The target was the phosphocarrier protein HPr from Coriobacteriia.

Target sequence: MVSKQTTIINATGLHARPASVFVSEAKKFESNVTIKNVDKDSAPVNAKSIMMILAAGLGTGTKIEIACDGADEQAALDALIALVDSGFGE

Starting minibinder sequence: SDEEVSRRFMKLLSIIMKHLARNKPLAEAFKKNPEVAKKFAETIDEIIMKFLPLIDRDPEKADKFLDEVENNPDMTPEEILALVEKYLQ

Predicted structure:
Amino acid sequence: MVSKQTTIINATGLHARPASVFVSEAKKFESNVTIKNVDKDSAPVNAKSIMMILAAGLGTGTKIEIACDGADEQAALDALIALVDSGFGE
Amino acid sequence: SDEEVSRRFMKLLSIIMKHLARNKPLAEAFKKNPEVAKKFAETIDEIIMKFLPLIDRDPEKADKFLDEVENNPDMTPEEILALVEKYLQ
């Protein structure tokens, strides 16, 4: 299992269209993927579930932790961190 | 606009939550059988993921879909999924 923290920088946060893009990317990997709100010390949620992502309420400026566990865990982590850090084109 | 997309997603989530609240036997089934809960969550996730392209293609149809689901609180998740797929045709 590998994990890394980053901060959400795009204006809408991980809602609606950015959340859909994130989940679609996460589903490309065999690894289990979780995300949590570090600022609130929330329990990790399944990052391949758009319902869980939207319910987590991950807004702009939120510090998050992405964790990946599986055969492709490092590739998954690198891709998802890069996606968040790109700001989803915003 | 991204604000209008977000508003429609929040409405869909609200409707889904209301349908879940009405179905207390389903909540008890979730506690007894994690696989039922998993399948339910997967169906809901698929509905939500298909709703985005519906908004993109035709926001008025997206609103009609929301109204139809809201006005039919006894629809199963499978029926809701079939409905969003029909609207996408």

Nothing here was measured at the bench: the structures and the effects on binding are all computed predictions.

Binding by the D45Y mutant was predicted to trail far behind that of the starting design, the initial baseline. On binder helix 3, D45 had hydrogen-bonded to the target's S49 and the backbone of M51, while resting against I50. With tyrosine, the binder could not be placed reliably, which suggests that a bulky ring cannot stand in for this small hydrogen-bond acceptor.

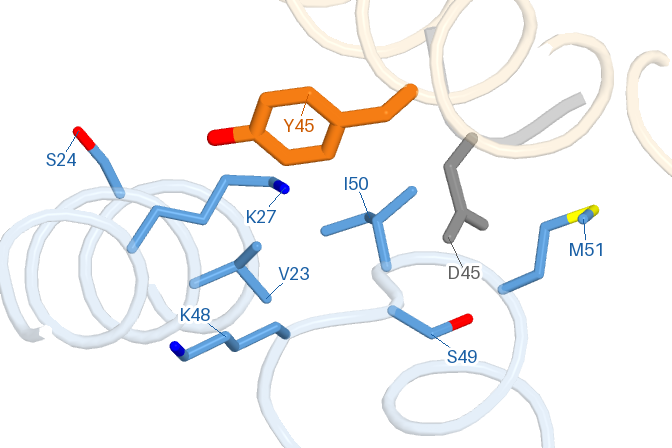
D45Y, with the old side chain gray, the new one orange and target residues, including S49, I50 and M51, blue. In every panel, a dashed line is a polar contact in that particular model; the description keeps to bonds found in a majority of the models.

Against the baseline, the D56H mutant lost on predicted affinity. D56, farther along binder helix 3, had formed a salt bridge with the target's R17. The mutant gave no trustworthy binding geometry, plausibly because histidine lacks the negative charge for that pairing.

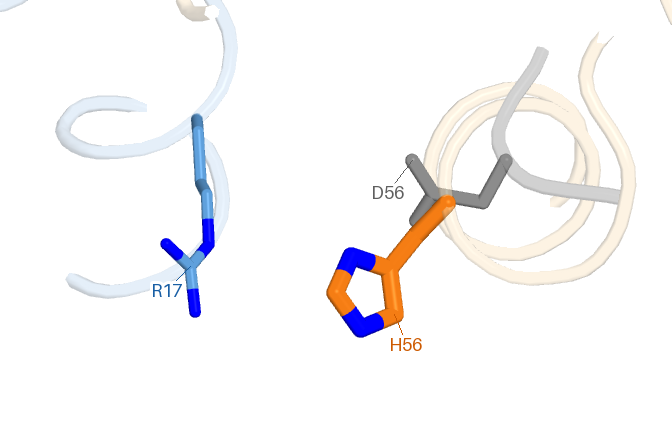
D56H beside the target's R17.

The complex bearing L52F was predicted to be about as tight as the baseline's. On binder helix 3, leucine had leaned on the target's R17, whereas phenylalanine met A16 and S20. The binder's M49 also reached the target's S24. The trade seemed even, and leucine stayed.

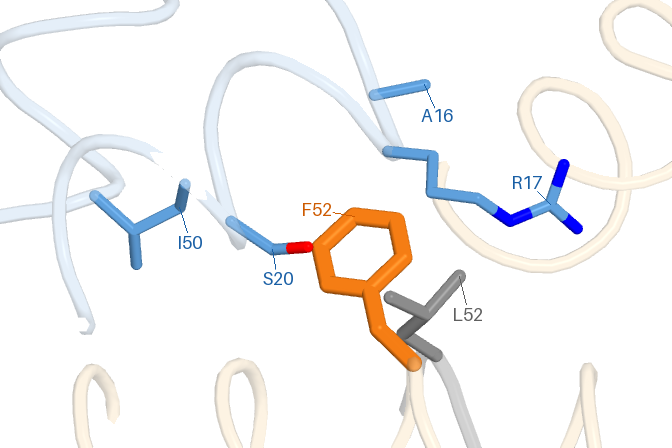
L52F with the target's A16, R17, S20 and I50.

With F9Y, the computed verdict for binding was essentially no change. Either ring at this position on binder helix 1 lay against the target's A16. The added hydroxyl found no evident partner, and phenylalanine was retained.

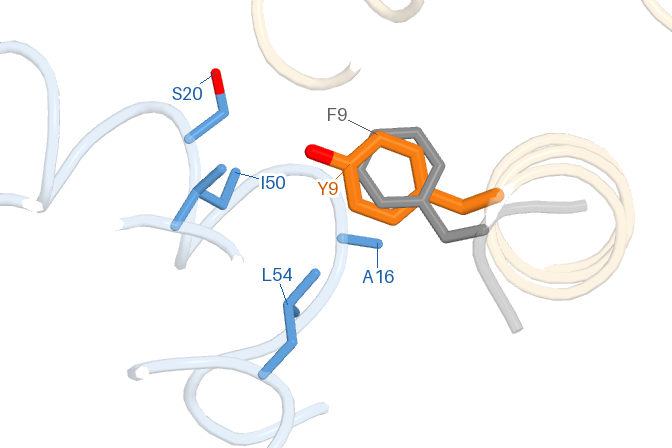
F9Y with the target's A16, S20, I50 and L54.

In the mutant combining V5M and D45A, predicted recognition of the target was far poorer. V5, on binder helix 1, had only grazed the target's A16 and R17, and no dependable complex emerged to show where methionine would sit. Alanine's inability to make the hydrogen bonds of the binder's D45 is the likelier cause, though neither replacement was tested alone.

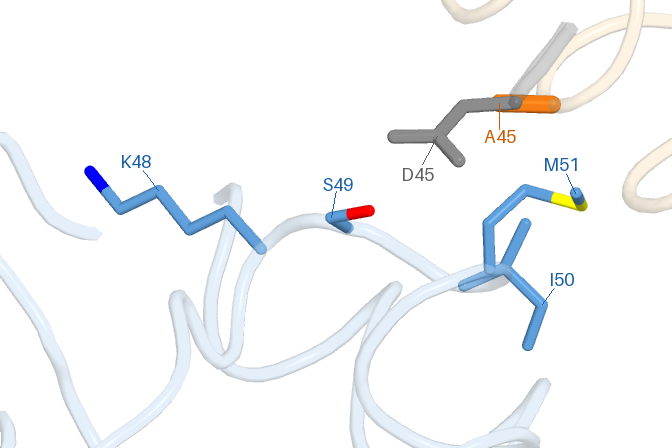
D45A with the target's K48, S49, I50 and M51.

Predicted binding by the mutant pairing S6H with A41Q far surpassed that of the baseline. On binder helix 1, serine had merely brushed the target's H15 and A16, but histidine settled against H15 and hydrogen-bonded to the backbone of A16. On helix 3, alanine had made no lasting contact, while glutamine reached the target's M51 and M52. Both longer side chains appeared to bridge gaps, so the credit cannot be divided. The pair entered the baseline.

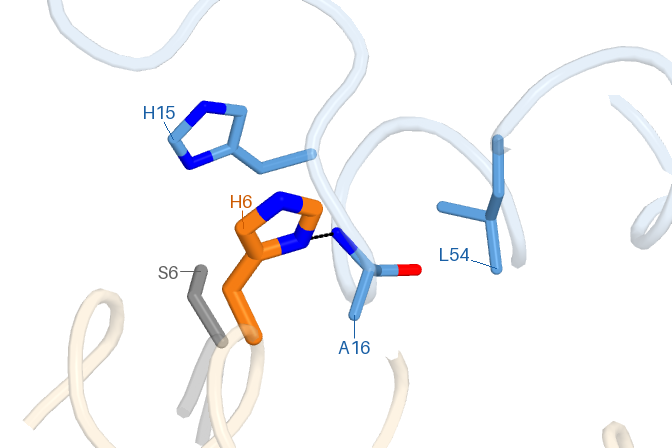
S6H with the target's H15, A16 and L54.

Against this new baseline, D56L lost on modelled affinity. The salt bridge to the target's R17 disappeared, and leucine found no stable contact in exchange. As with histidine, the missing negative charge was the probable cost.

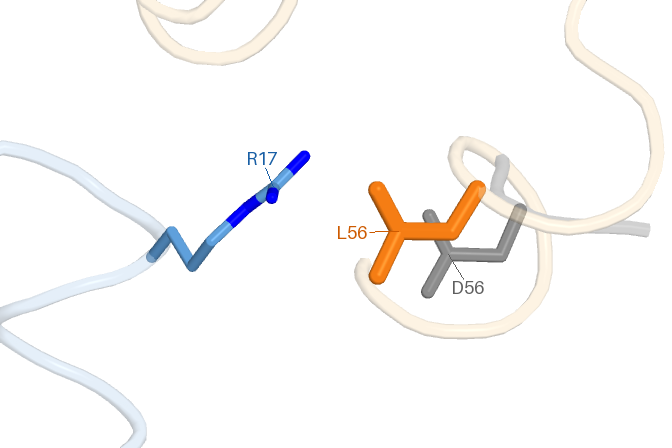
D56L beside the target's R17.

On the updated baseline, F9Y gave a complex that was predicted to be looser. Phenylalanine and tyrosine both touched the target's A16 and L54, so the contacts did not explain why a previously neutral replacement now hurt.

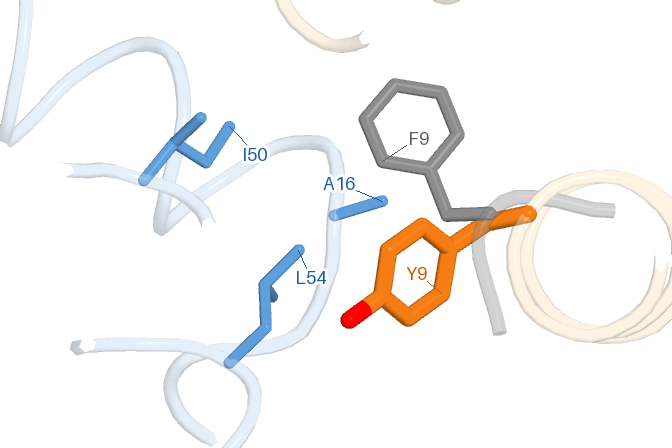
F9Y with the target's A16, I50 and L54.

Introducing M49S was expected to impair binding. Methionine had stretched from binder helix 3 to the target's S20 and I50, while serine kept no consistent contact. It was probably too short and polar to cover that surface.

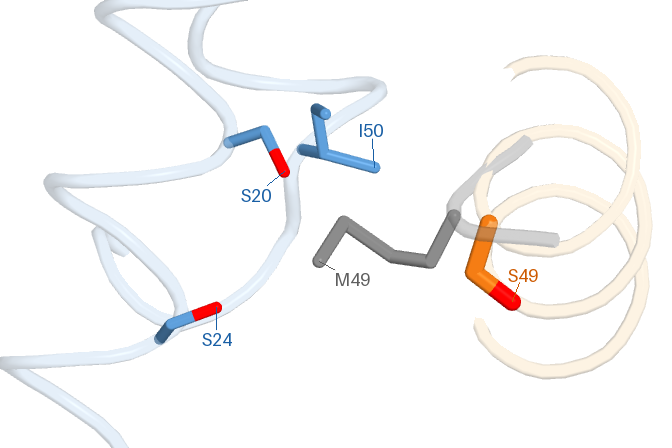
M49S with the target's S20, S24 and I50.

In the I48L mutant, modelled recognition of the target was better. Both side chains sat against the target's I50 and M51 from binder helix 3. The partners were unchanged, but leucine branches farther from the backbone and generally favors helices, either of which may have helped. I48L was carried forward.

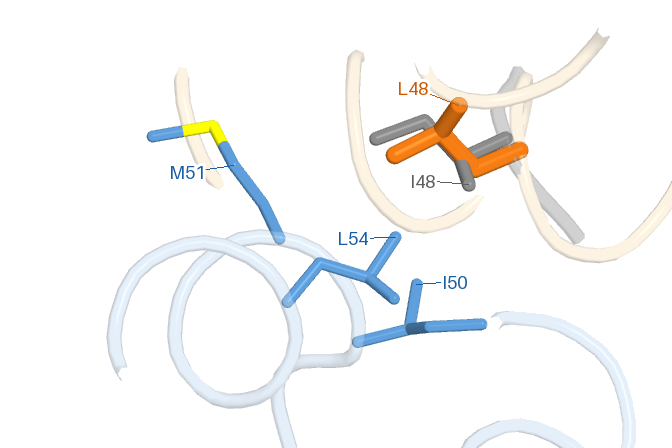
I48L with the target's I50, M51 and L54.

Binding by the H6Y mutant was predicted to fall far short of the baseline's. Tyrosine still lay against the target's H15, but the hydrogen bond to the backbone of A16 was gone. A ring alone was apparently not enough without histidine's well-placed nitrogen.

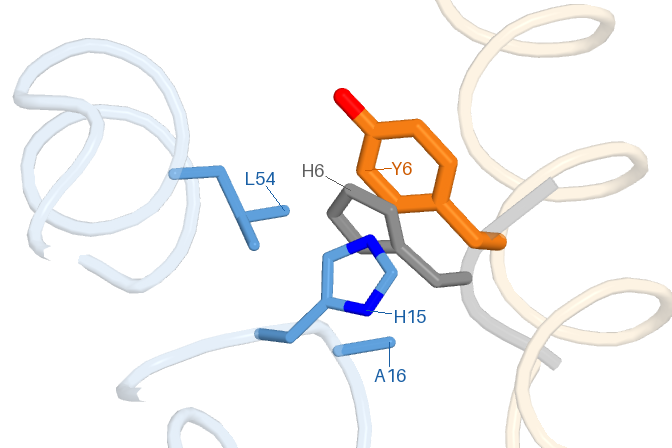
H6Y with the target's H15, A16 and L54.

Against the baseline, L48W lost heavily on computed affinity. Tryptophan kept the target's I50 and M51 and added L54, and the binder's L13 reached the target's A55. However, the binder's Q41 and M49 parted from the target's M52 and S20, respectively, and the binder's D45 lost its hydrogen bond to the target's M51 backbone. The large ring may have wedged its neighbors away.

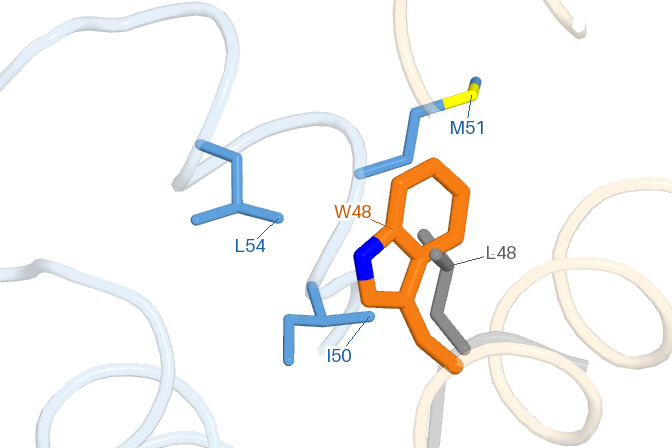
L48W with the target's I50, M51 and L54.

The complex bearing D2K was predicted to be far looser. In the baseline, D2 on binder helix 1 formed a salt bridge with the target's R17, despite lying near the like-charged E90. Lysine held on to neither, suggesting that the attraction to R17 mattered more than any repulsion from E90.

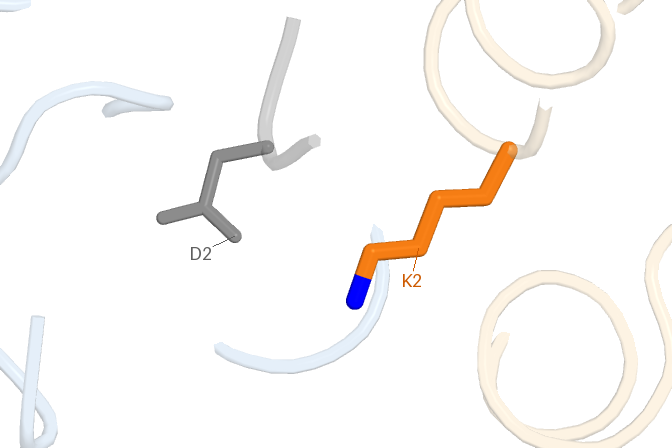
D2K, with the old binder laid onto the new pose and no target residue near enough to draw.

For D45H, the predicted verdict was weaker binding. Aspartate had been hydrogen-bonding to the target's S49 and the backbones of both I50 and M51. Histidine touched the target's K27 and I50 but made none of those bonds, which likely explains the loss. The binder's Q41 and L48 also let go of the target's M52 and M51, respectively.

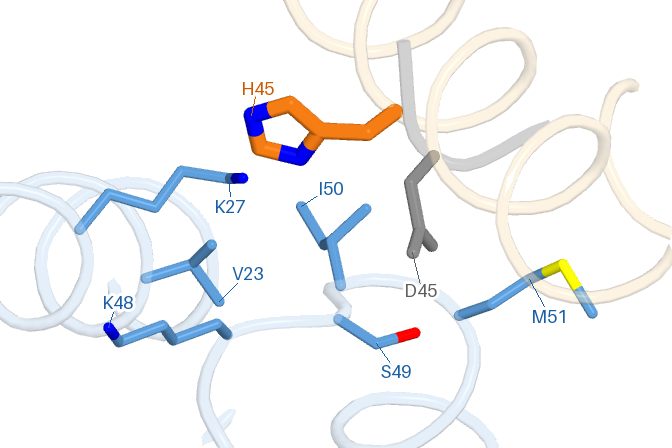
D45H with target residues including K27, S49, I50 and M51.

In the mutant carrying V5D and D45N, computed recognition of the target was far poorer. The contacts did not readily explain this. Asparagine preserved the hydrogen bonds, the binder's D5 gained a salt bridge to the target's R17, and the binder's D2 hydrogen-bonded to the target's H15. Packing was lost between binder position 45 and the target's I50, and between the binder's Q41 and the target's M52. Charge at position 45 may matter, but the two replacements were not separated.

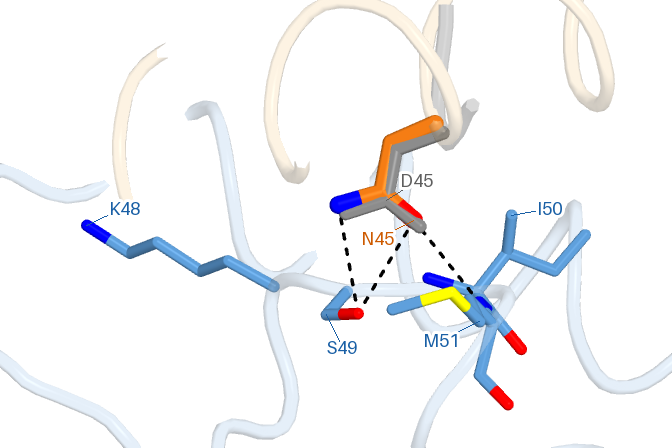
D45N with the target's K48, S49, I50 and M51.

Predicted binding by F9Y, now tried with the binder's L48 in place, trailed that of the baseline. Phenylalanine touched only the target's A16 here, while tyrosine also reached I50 and L54. Placing a hydroxyl among those nonpolar side chains may have cost more than the extra contact returned.

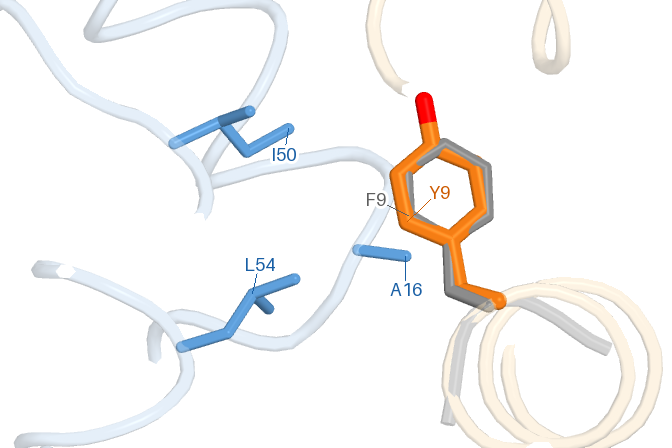
F9Y beside the target's A16, I50 and L54.

Against the baseline, I44V won on predicted affinity. The smaller valine on binder helix 3 kept isoleucine's contact with the target's M51, which gained the binder's F40 as a partner and lost the binder's L13. Trimming the side chain perhaps let that methionine settle more comfortably. I44V joined the baseline.

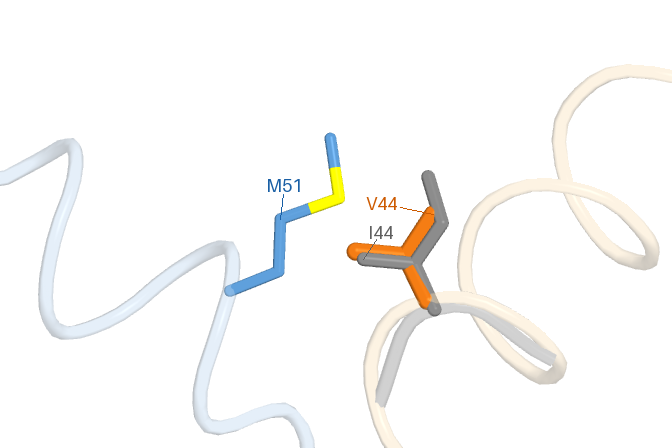
I44V beside the target's M51.

The complex bearing F9M was predicted to be tighter than the baseline's. Methionine kept phenylalanine's contacts with the target's A16 and L54, and the binder's M10 now reached L54 too. A flexible nonpolar chain may follow this surface better than either ring did. F9M was kept.

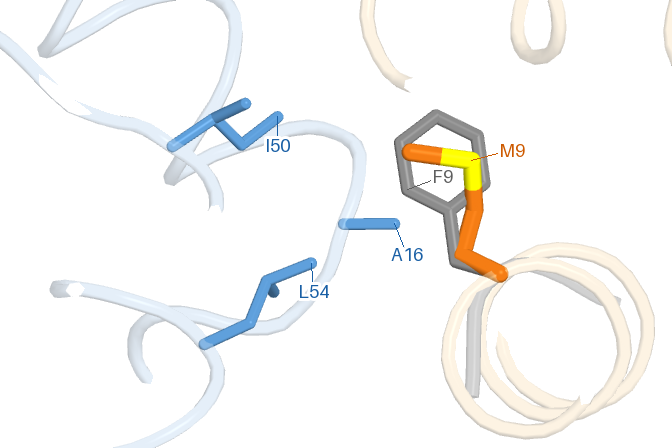
F9M with the target's A16, I50 and L54.

The best design overall combined S6H, F9M, A41Q, I44V and I48L. It was predicted to bind far better than the start, with a confidently modelled interface.

Final sequence: SDEEVHRRMMKLLSIIMKHLARNKPLAEAFKKNPEVAKKFQETVDEILMKFLPLIDRDPEKADKFLDEVENNPDMTPEEILALVEKYLQ

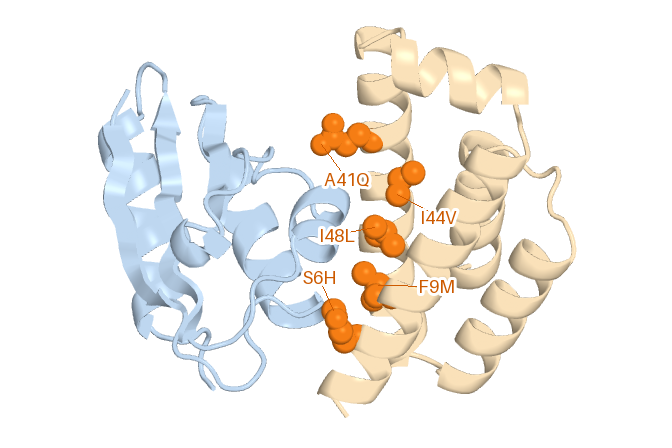
The final complex, with the target pale blue, the binder pale orange and side chains that differ from the start as orange spheres.

The predictions favored a binder that covers the target's A16, I50, M51 and L54 with moderately sized nonpolar side chains: methionine at binder positions 9 and 49, valine at 44 and leucine at 48, supported by M10 and F40. Around that patch, they favored specific polar partners. Aspartate at binder position 45 held the target's S49 and the adjoining backbone, while aspartates at 2 and 56 paired with the target's R17. Histidine at 6 engaged the target's H15 and A16 backbone. Glutamine at 41, never tested alone, ended up hydrogen-bonding to the target's N46 and S49.

The predictions argued against giving up any of those aspartates, putting tyrosine at binder position 6 or 9, enlarging 48 to tryptophan or shrinking 49 to serine. Extra contacts were no guarantee of better predicted binding, especially when they displaced existing hydrogen bonds.